Editing a minibinder against an ankyrin repeat protein

The starting design is a 63-residue, three-helix minibinder that rests against its target, an ankyrin repeat domain-containing protein, mainly through helix 3 and the loop after helix 1.

Target: MALLLGCQTNYQSTENTKNQEAEEESNMKEQYFQAAEQGDVAKLKEVIEAGIDINVTDDEGRTAAMIATYANKPEAVKLLIEKGINIDLRDNMQNNPFLYAGAEGYLEILKLTIEAGADPSLLNRYGGTALIPAAEHGHIDVIKELVENTEVDVNHINNLGWTALLEPIILSDGGEKQQDTIQILIQHGADVNIPDNDGVTPLAHAKTKRFTEIVEILQRAGAE

Starting design: MTDEERKKEAEALYKELKKVNLPKLRLPDGITLEESIKKIKTFLEKGNYLGAYVIAKRAYENI

Predicted complex (target, then binder):
Amino acid sequence: MALLLGCQTNYQSTENTKNQEAEEESNMKEQYFQAAEQGDVAKLKEVIEAGIDINVTDDEGRTAAMIATYANKPEAVKLLIEKGINIDLRDNMQNNPFLYAGAEGYLEILKLTIEAGADPSLLNRYGGTALIPAAEHGHIDVIKELVENTEVDVNHINNLGWTALLEPIILSDGGEKQQDTIQILIQHGADVNIPDNDGVTPLAHAKTKRFTEIVEILQRAGAE
Amino acid sequence: MTDEERKKEAEALYKELKKVNLPKLRLPDGITLEESIKKIKTFLEKGNYLGAYVIAKRAYENI
Repeated sequence: MALLLGCQTNYQSTENTKNQEAEEESNMKEQYFQAAEQGDVAKLKEVIEAGIDINVTDDEGRTAAMIATYANKPEAVKLLIEKGINIDLRDNMQNNPFLYAGAEGYLEILKLTIEAGADPSLLNRYGGTALIPAAEHGHIDVIKELVENTEVDVNHINNLGWTALLEPIILSDGGEKQQDTIQILIQHGADVNIPDNDGVTPLAHAKTKRFTEIVEILQRAGAE
Repeated sequence: MTDEERKKEAEALYKELKKVNLPKLRLPDGITLEESIKKIKTFLEKGNYLGAYVIAKRAYENI
């Protein structure tokens, strides 16, 4: 009985040391991700300088940069880039900061990722560039940044058979943001005649939806 | 796929998506699950069955 208690005591002392180290690591990791979500640059710098693996991911595969991107915290993203985070790592949704900032309209984060060397040909889970969902949502400033300051293929076709020109016609209300989006895409070389997988053209979609302004824009650009 | 098939599938996926109690789940197309569900309903009401189907399918594939 005494020997068993002695062995348990020594084993338990070793386990307590391992448990304390695991708890401290988990606590630092939690502080790191919380600081990223809150945009707390001072806390991020503190935790990084304390030696956390800057590229550590949570259970959803998200880096601190991805968490800061989801929370739209550009100053946190900027610090993490400056400290050498791998900005290209993808989470379980196959997002990274570049792809999601484009889709969501986060211009400042998008610019930071482009400056850090983001590849504009990267494809999201739907096989689309960042331009396609940006166009869908009418994120004018993001669309301009992508088409003016990167080599993104304006005519890229996603896995659904859709271009950046088609998506706002199919998936929006045809409002002013979508009208402006279509004008900008045409000005940067969008082919107005690339149809969907059913052979339905952008013009045919716009007519069916009675998007009168979009019909006029497409027709002036030579849509058939 | 016909518009009637798109409508039926979108309505079925809409019912399944409403069962998922994660309204703030962020989807790869830059919207939340809650926003997707609202878009699907709006597209169904307006007769945009292609739009309803695509958004429903994209959301469903990510839950």

All structures and outcomes here are computed, and none has been checked by experiment. Residues belong to the binder unless marked as the target's.

F43, L50, V54 and I55 cover a hydrophobic patch formed by target L160, W162, I170 and L171. P28, D29, R58 and N62 gather around target Y126, and R58 makes salt bridges to target E136 and E167.

1. Would the L27D variant outcompete the starting design for the target? Prediction: Yes, plausibly by a wide margin. In the loop, L27 only grazes target M93 and Y100, and D27 is similarly marginal against target M93, N95 and Y126. These contacts do not explain the gain. The edit is kept.

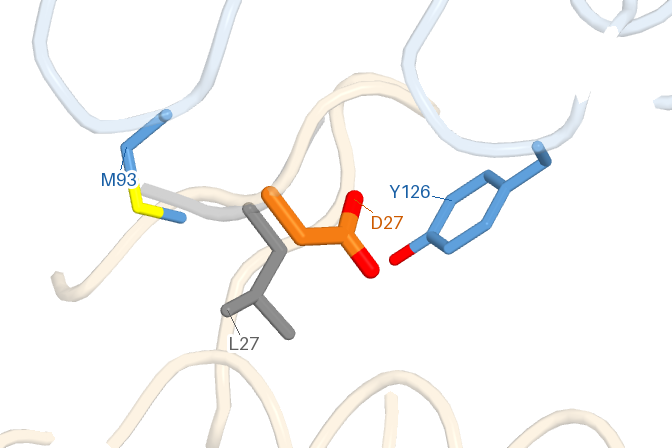
L27D beside target M93 and Y126, with the old side chain gray, the new one orange and target residues blue. Here and below, any dashes link polar atoms that lie close in one sampled model; only those that persist from model to model count as bonds in the text.

2. Does binding get worse or better with D29G? Prediction: Much worse, most likely. D29 lies against target Y126 and P133, uncomfortably near the acidic target E136 and E167. Glycine removes that charge, yet no reliable bound structure emerges, perhaps because packing is lost or the loop becomes too flexible. D29 stays.

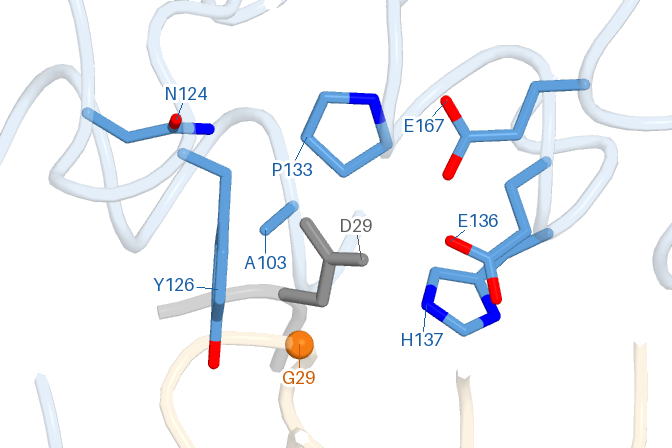
D29G among target Y126, P133, E136 and E167.

3. Does the G30Y, F43W, E61Q variant hold the target more tightly? Prediction: Seemingly not; its grip loosens greatly. Beforehand, G30 skims target Y100 and E104, F43 rests on target L171, and E61 brushes target R125. The variant cannot be placed with confidence. Added bulk may be responsible, but no edit is isolated, and none is kept.

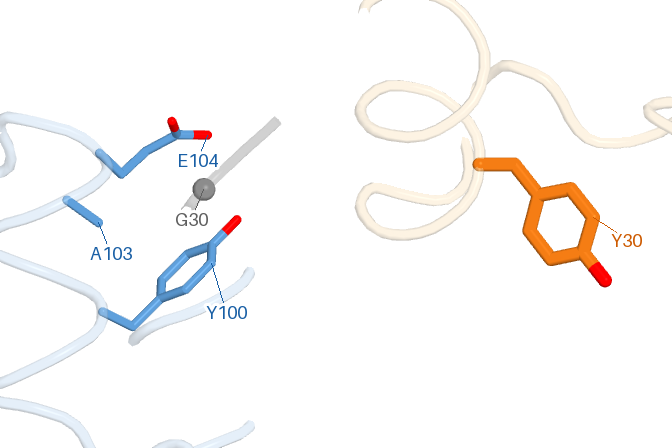
G30Y near target Y100, A103 and E104, with the variant laid onto the earlier design's pose.

4. True or false: the V54M, R58K variant would outperform the best design so far. Prediction: False, it would badly underperform. In helix 3, V54 fits against target L160 and W162, while R58 leans on target Y126 and pairs with target E167. The variant finds no dependable binding position. Methionine may crowd the patch, or lysine may lack arginine's reach and flat contact surface. Both edits are dropped.

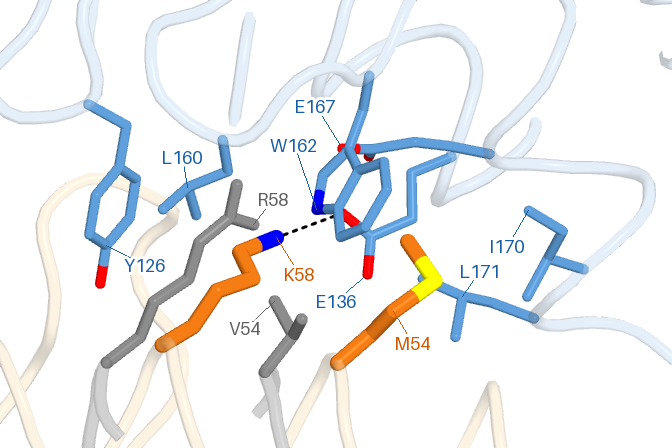
V54M and R58K with target Y126, L160, W162 and E167.

5. If D29Y, I31D and K41R were the only differences from the best design so far, would binding remain the same? Prediction: No, it would increase. Y29 keeps the packing against target Y126 and P133, extends it to target E136, H137 and E167, and hydrogen-bonds to that last glutamate. Replacing repulsion with a hydrogen bond plausibly helps, although the edit is not tested alone. Neither D31 nor R41 steadily contacts the target. Elsewhere, L25 gains contact with target E60, R62 and N92, while K39 loses its salt bridge to target E136. All three edits carry forward.

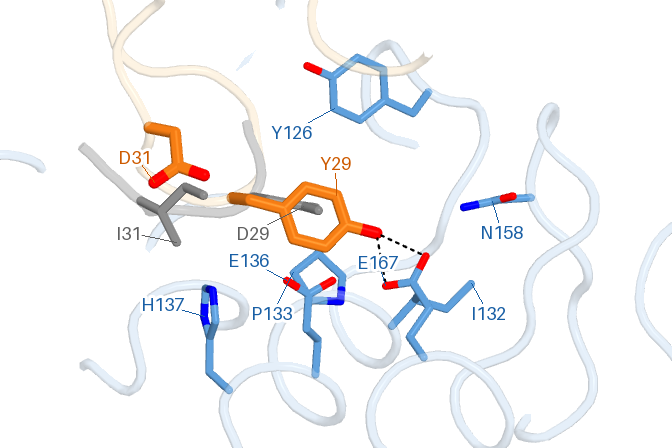
D29Y and I31D with target Y126, P133, E136, H137 and E167.

6. Would the M1Q, P23Y, A59D variant outcompete the best design so far? Prediction: No, plausibly it would lose heavily. Y23 newly reaches target M93, but Q1 lacks M1's backbone hydrogen bond to target D198. D59 brings a charge to the edge of target Y126, and N62's hydrogen bond to that tyrosine disappears, suggesting a disturbance at the end of helix 3. The edits are discarded.

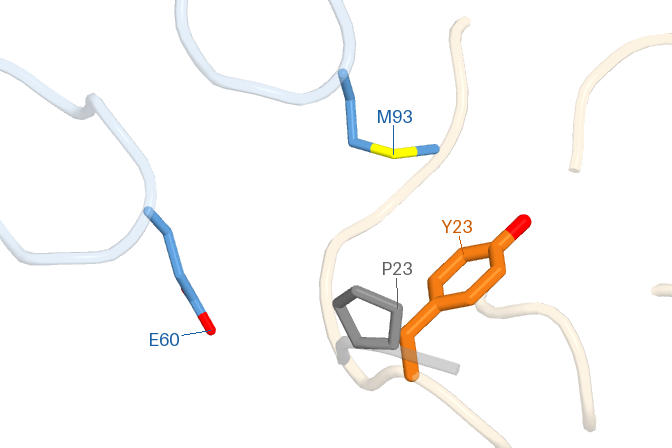
P23Y beside target E60 and M93.

7. Is binding worse or better with L25F, R26H and E61Q? Prediction: Worse, most likely. L25 nestles among target E60, R62, Y70, D91, N92 and M93, whereas F25 retains only the methionine. H26 adds contact with target Y70, but Q61 gives up E61's backbone hydrogen bond to target R125 and its packing against target Y126. The losses may outweigh the gains. Nothing carries forward.

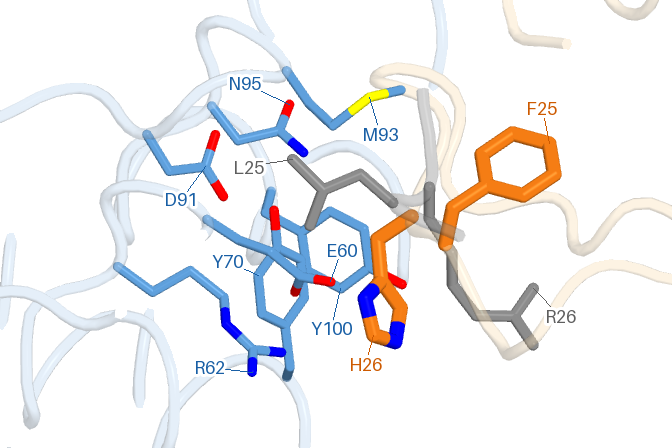
L25F and R26H with target E60, R62, Y70, M93 and Y100.

8. Does the R6Y, Y29Q, A59E variant grip the target more tightly? Prediction: Seemingly not; its hold is far weaker. In helix 1, Y6 trades a salt bridge with target D198 for a hydrogen bond. Q29 hydrogen-bonds to target E136 but loses target E167, and E59 only grazes target Y126. Any of these could contribute, and all are dropped.

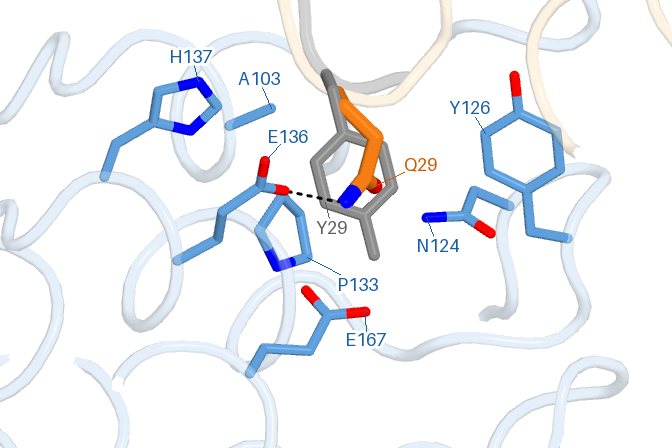
Y29Q among target Y126, P133, E136, H137 and E167.

9. True or false: the L25I, Y29H, E61S variant would bind better than the best design so far. Prediction: False, it would fall far short. I25, branched nearer the backbone than leucine, keeps just a glancing contact with target E60. The shorter H29 bonds to target E136 in place of target E167, and S61 no longer lies against target Y126. Reduced packing at all three sites is a plausible cause. The edits are set aside.

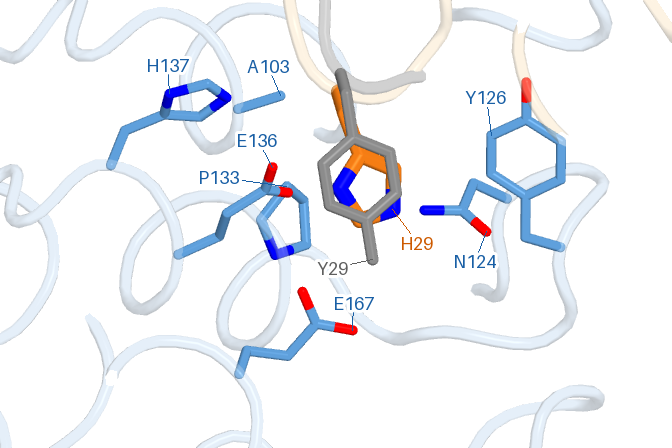
Y29H among target Y126, P133, E136, H137 and E167.

10. If R26H and Y29F were the only differences from the best design so far, would binding stay the same? Prediction: No, it would decrease sharply. H26 engages target Y70 and Y100 but loses the backbone hydrogen bond to target N95. F29 still meets target Y126 and P133 but has no hydroxyl to offer target E167. That hydroxyl may matter, though the paired edit prevents a clean test. Neither edit stays.

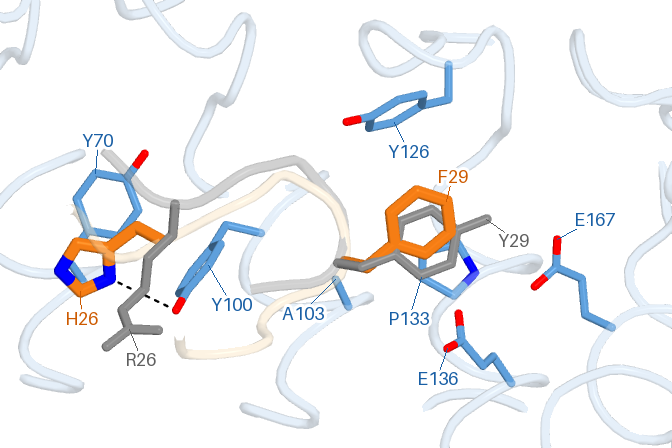
R26H and Y29F with target Y70, Y100, Y126, P133 and E167.

11. Would the R26H, F43Y, I55F variant outcompete the best design so far? Prediction: No, plausibly it would lose by a lot. H26 leans on target Y70 where R26 uses target Y100. In helix 2, Y43 swaps hydrophobic contact with target L171 for a hydrogen bond to its backbone, while F55 meets that leucine as I55 does. L25 also loses target E60, R62 and N92, so both loop and helix may fit less well. None of the edits is retained.

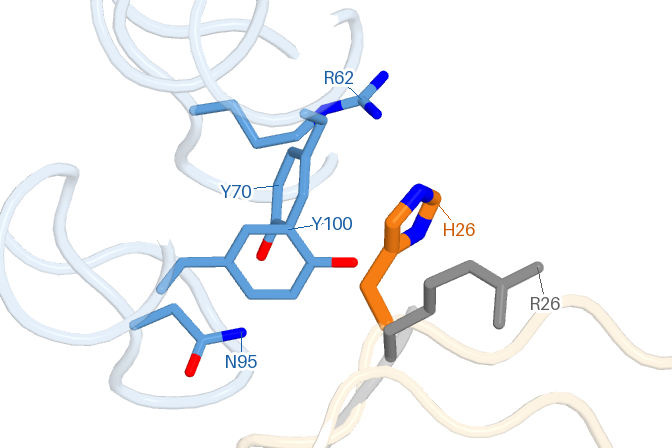
R26H near target R62, Y70, N95 and Y100.

12. Do L25V, I55M and R58L make binding worse or better? Prediction: Far worse, most likely. The modelled complex is too uncertain to supply new contacts. Leucine cannot reproduce R58's salt bridges to target E136 and E167, valine may underfill L25's site, and methionine may sit differently on target L171. The best design so far is unchanged.

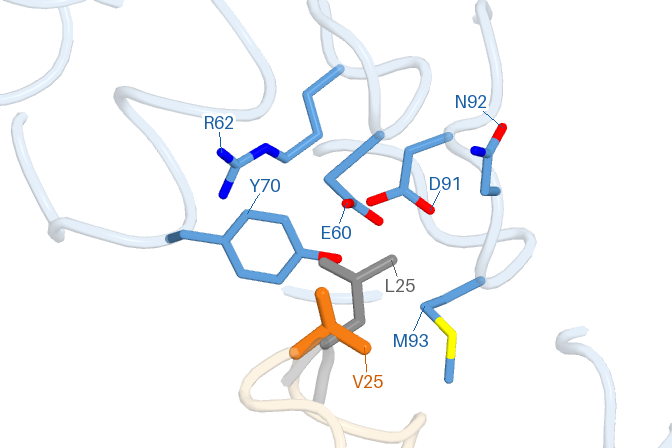
L25V among target E60, R62, Y70, D91, N92 and M93.

13. Does the Y29M, E61Y variant hold on more tightly? Prediction: Seemingly not; its grip loosens. M29 preserves contact with target Y126 and P133 but forfeits the hydrogen bond to target E167. Y61 lies against target R125 and Y126 without E61's backbone hydrogen bond. A new salt bridge from R26 to target E104 apparently fails to compensate. Both edits are dropped.

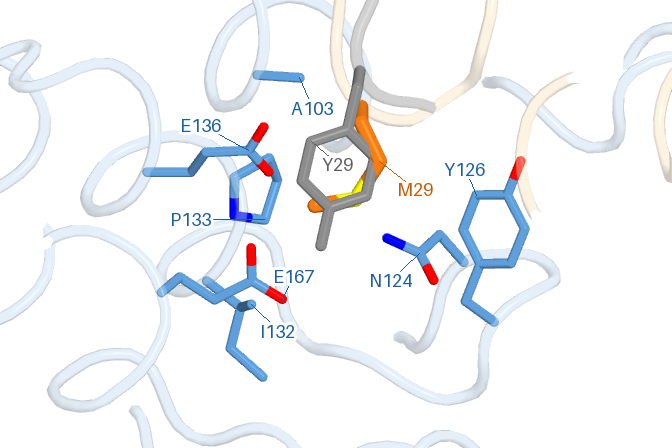
Y29M among target Y126, P133, E136 and E167.

14. True or false: the L22K, L25F variant would outperform the best design so far. Prediction: True, it would. Position 22 has no lasting target contact before or after, and F25 exchanges leucine's broad packing for a light touch on target M93, so these contacts do not explain the gain. The loop may settle differently: R26 leaves target N95 and Y100 to pair with target E104, while P28 gains target M93 and N95. Both edits carry forward.

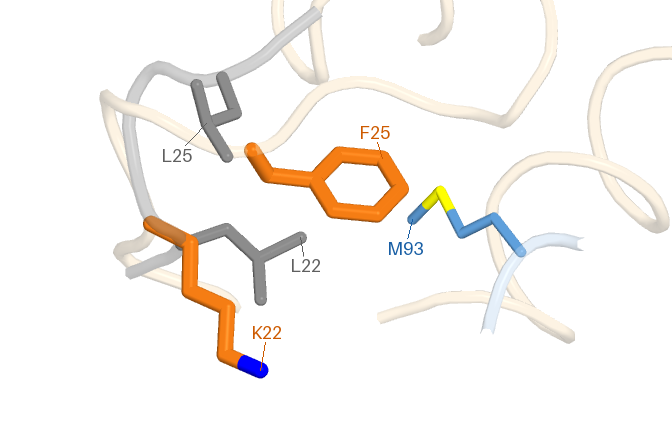
L22K and L25F near target M93, with the old binder laid onto the new pose.

15. If V20A, F25L and D31E were the only differences from the best design so far, would binding be unchanged? Prediction: No, it would increase. The restored L25 again fits among target E60, R62, D91, N92 and M93, and neighbouring P23 and K24 gain contact with target M93 and E60, respectively. Position 20 still has no steady target contact, while E31 remains near the like-charged target E136 and loses D31's hydrogen bond to target H137. Fuller loop packing is a plausible cause, though no edit is isolated. All three are kept.

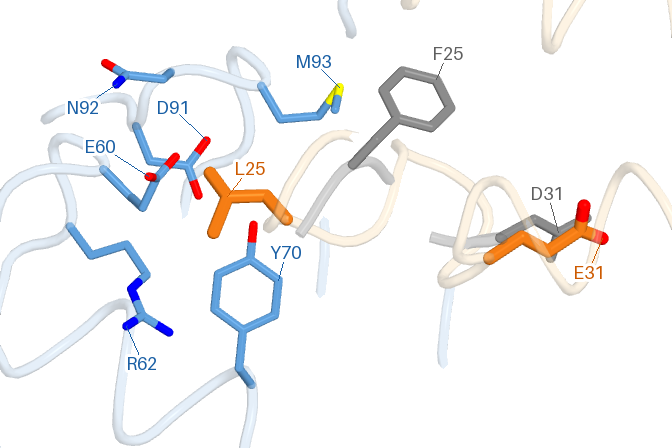
F25L and D31E with target E60, R62, D91, N92 and M93, with the old binder laid onto the new pose.

The overall best design comes from trial 15 and is predicted to bind far better than the start. Its net edits are V20A, L22K, L27D, D29Y, I31E and K41R.

Final design: MTDEERKKEAEALYKELKKANKPKLRDPYGETLEESIKKIRTFLEKGNYLGAYVIAKRAYENI

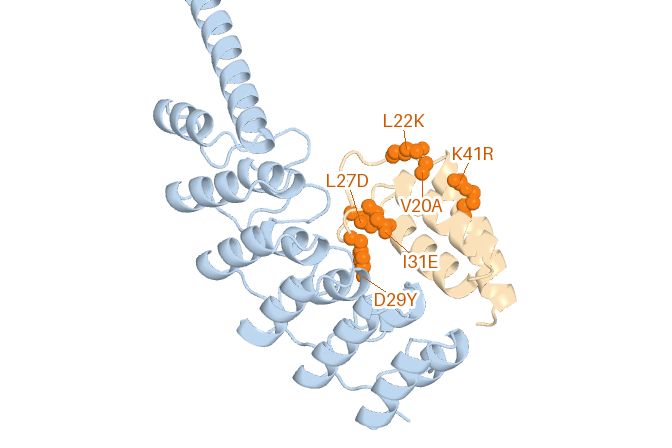
The final complex, with the target pale blue, the binder pale orange and side chains that differ from the start as orange spheres.

In the binder's loop, the predictions favor aspartate over leucine at 27, the only gain traced to a single edit; it ends up hydrogen-bonded to target Y126. They favor tyrosine at 29, whose ring meets target Y126 and P133 while it hydrogen-bonds to target E167. Leucine at 25 packs most broadly, although phenylalanine also appears in an improved design, and arginine at 26 rests on target Y100.

On the helices, they favor keeping hydrophobic F43, L50, V54 and I55 over target W162, I170 and L171, arginines at 6 and 58 facing target D198 and E136, and polar E61 and N62 beside target R125 and Y126.

They argue against glycine at 29. Less certainly, because these edits come in combinations, they also disfavor other replacements for Y29, histidine at 26, isoleucine or valine at 25, acids at 59, larger side chains on the hydrophobic patch, and the loss of R58.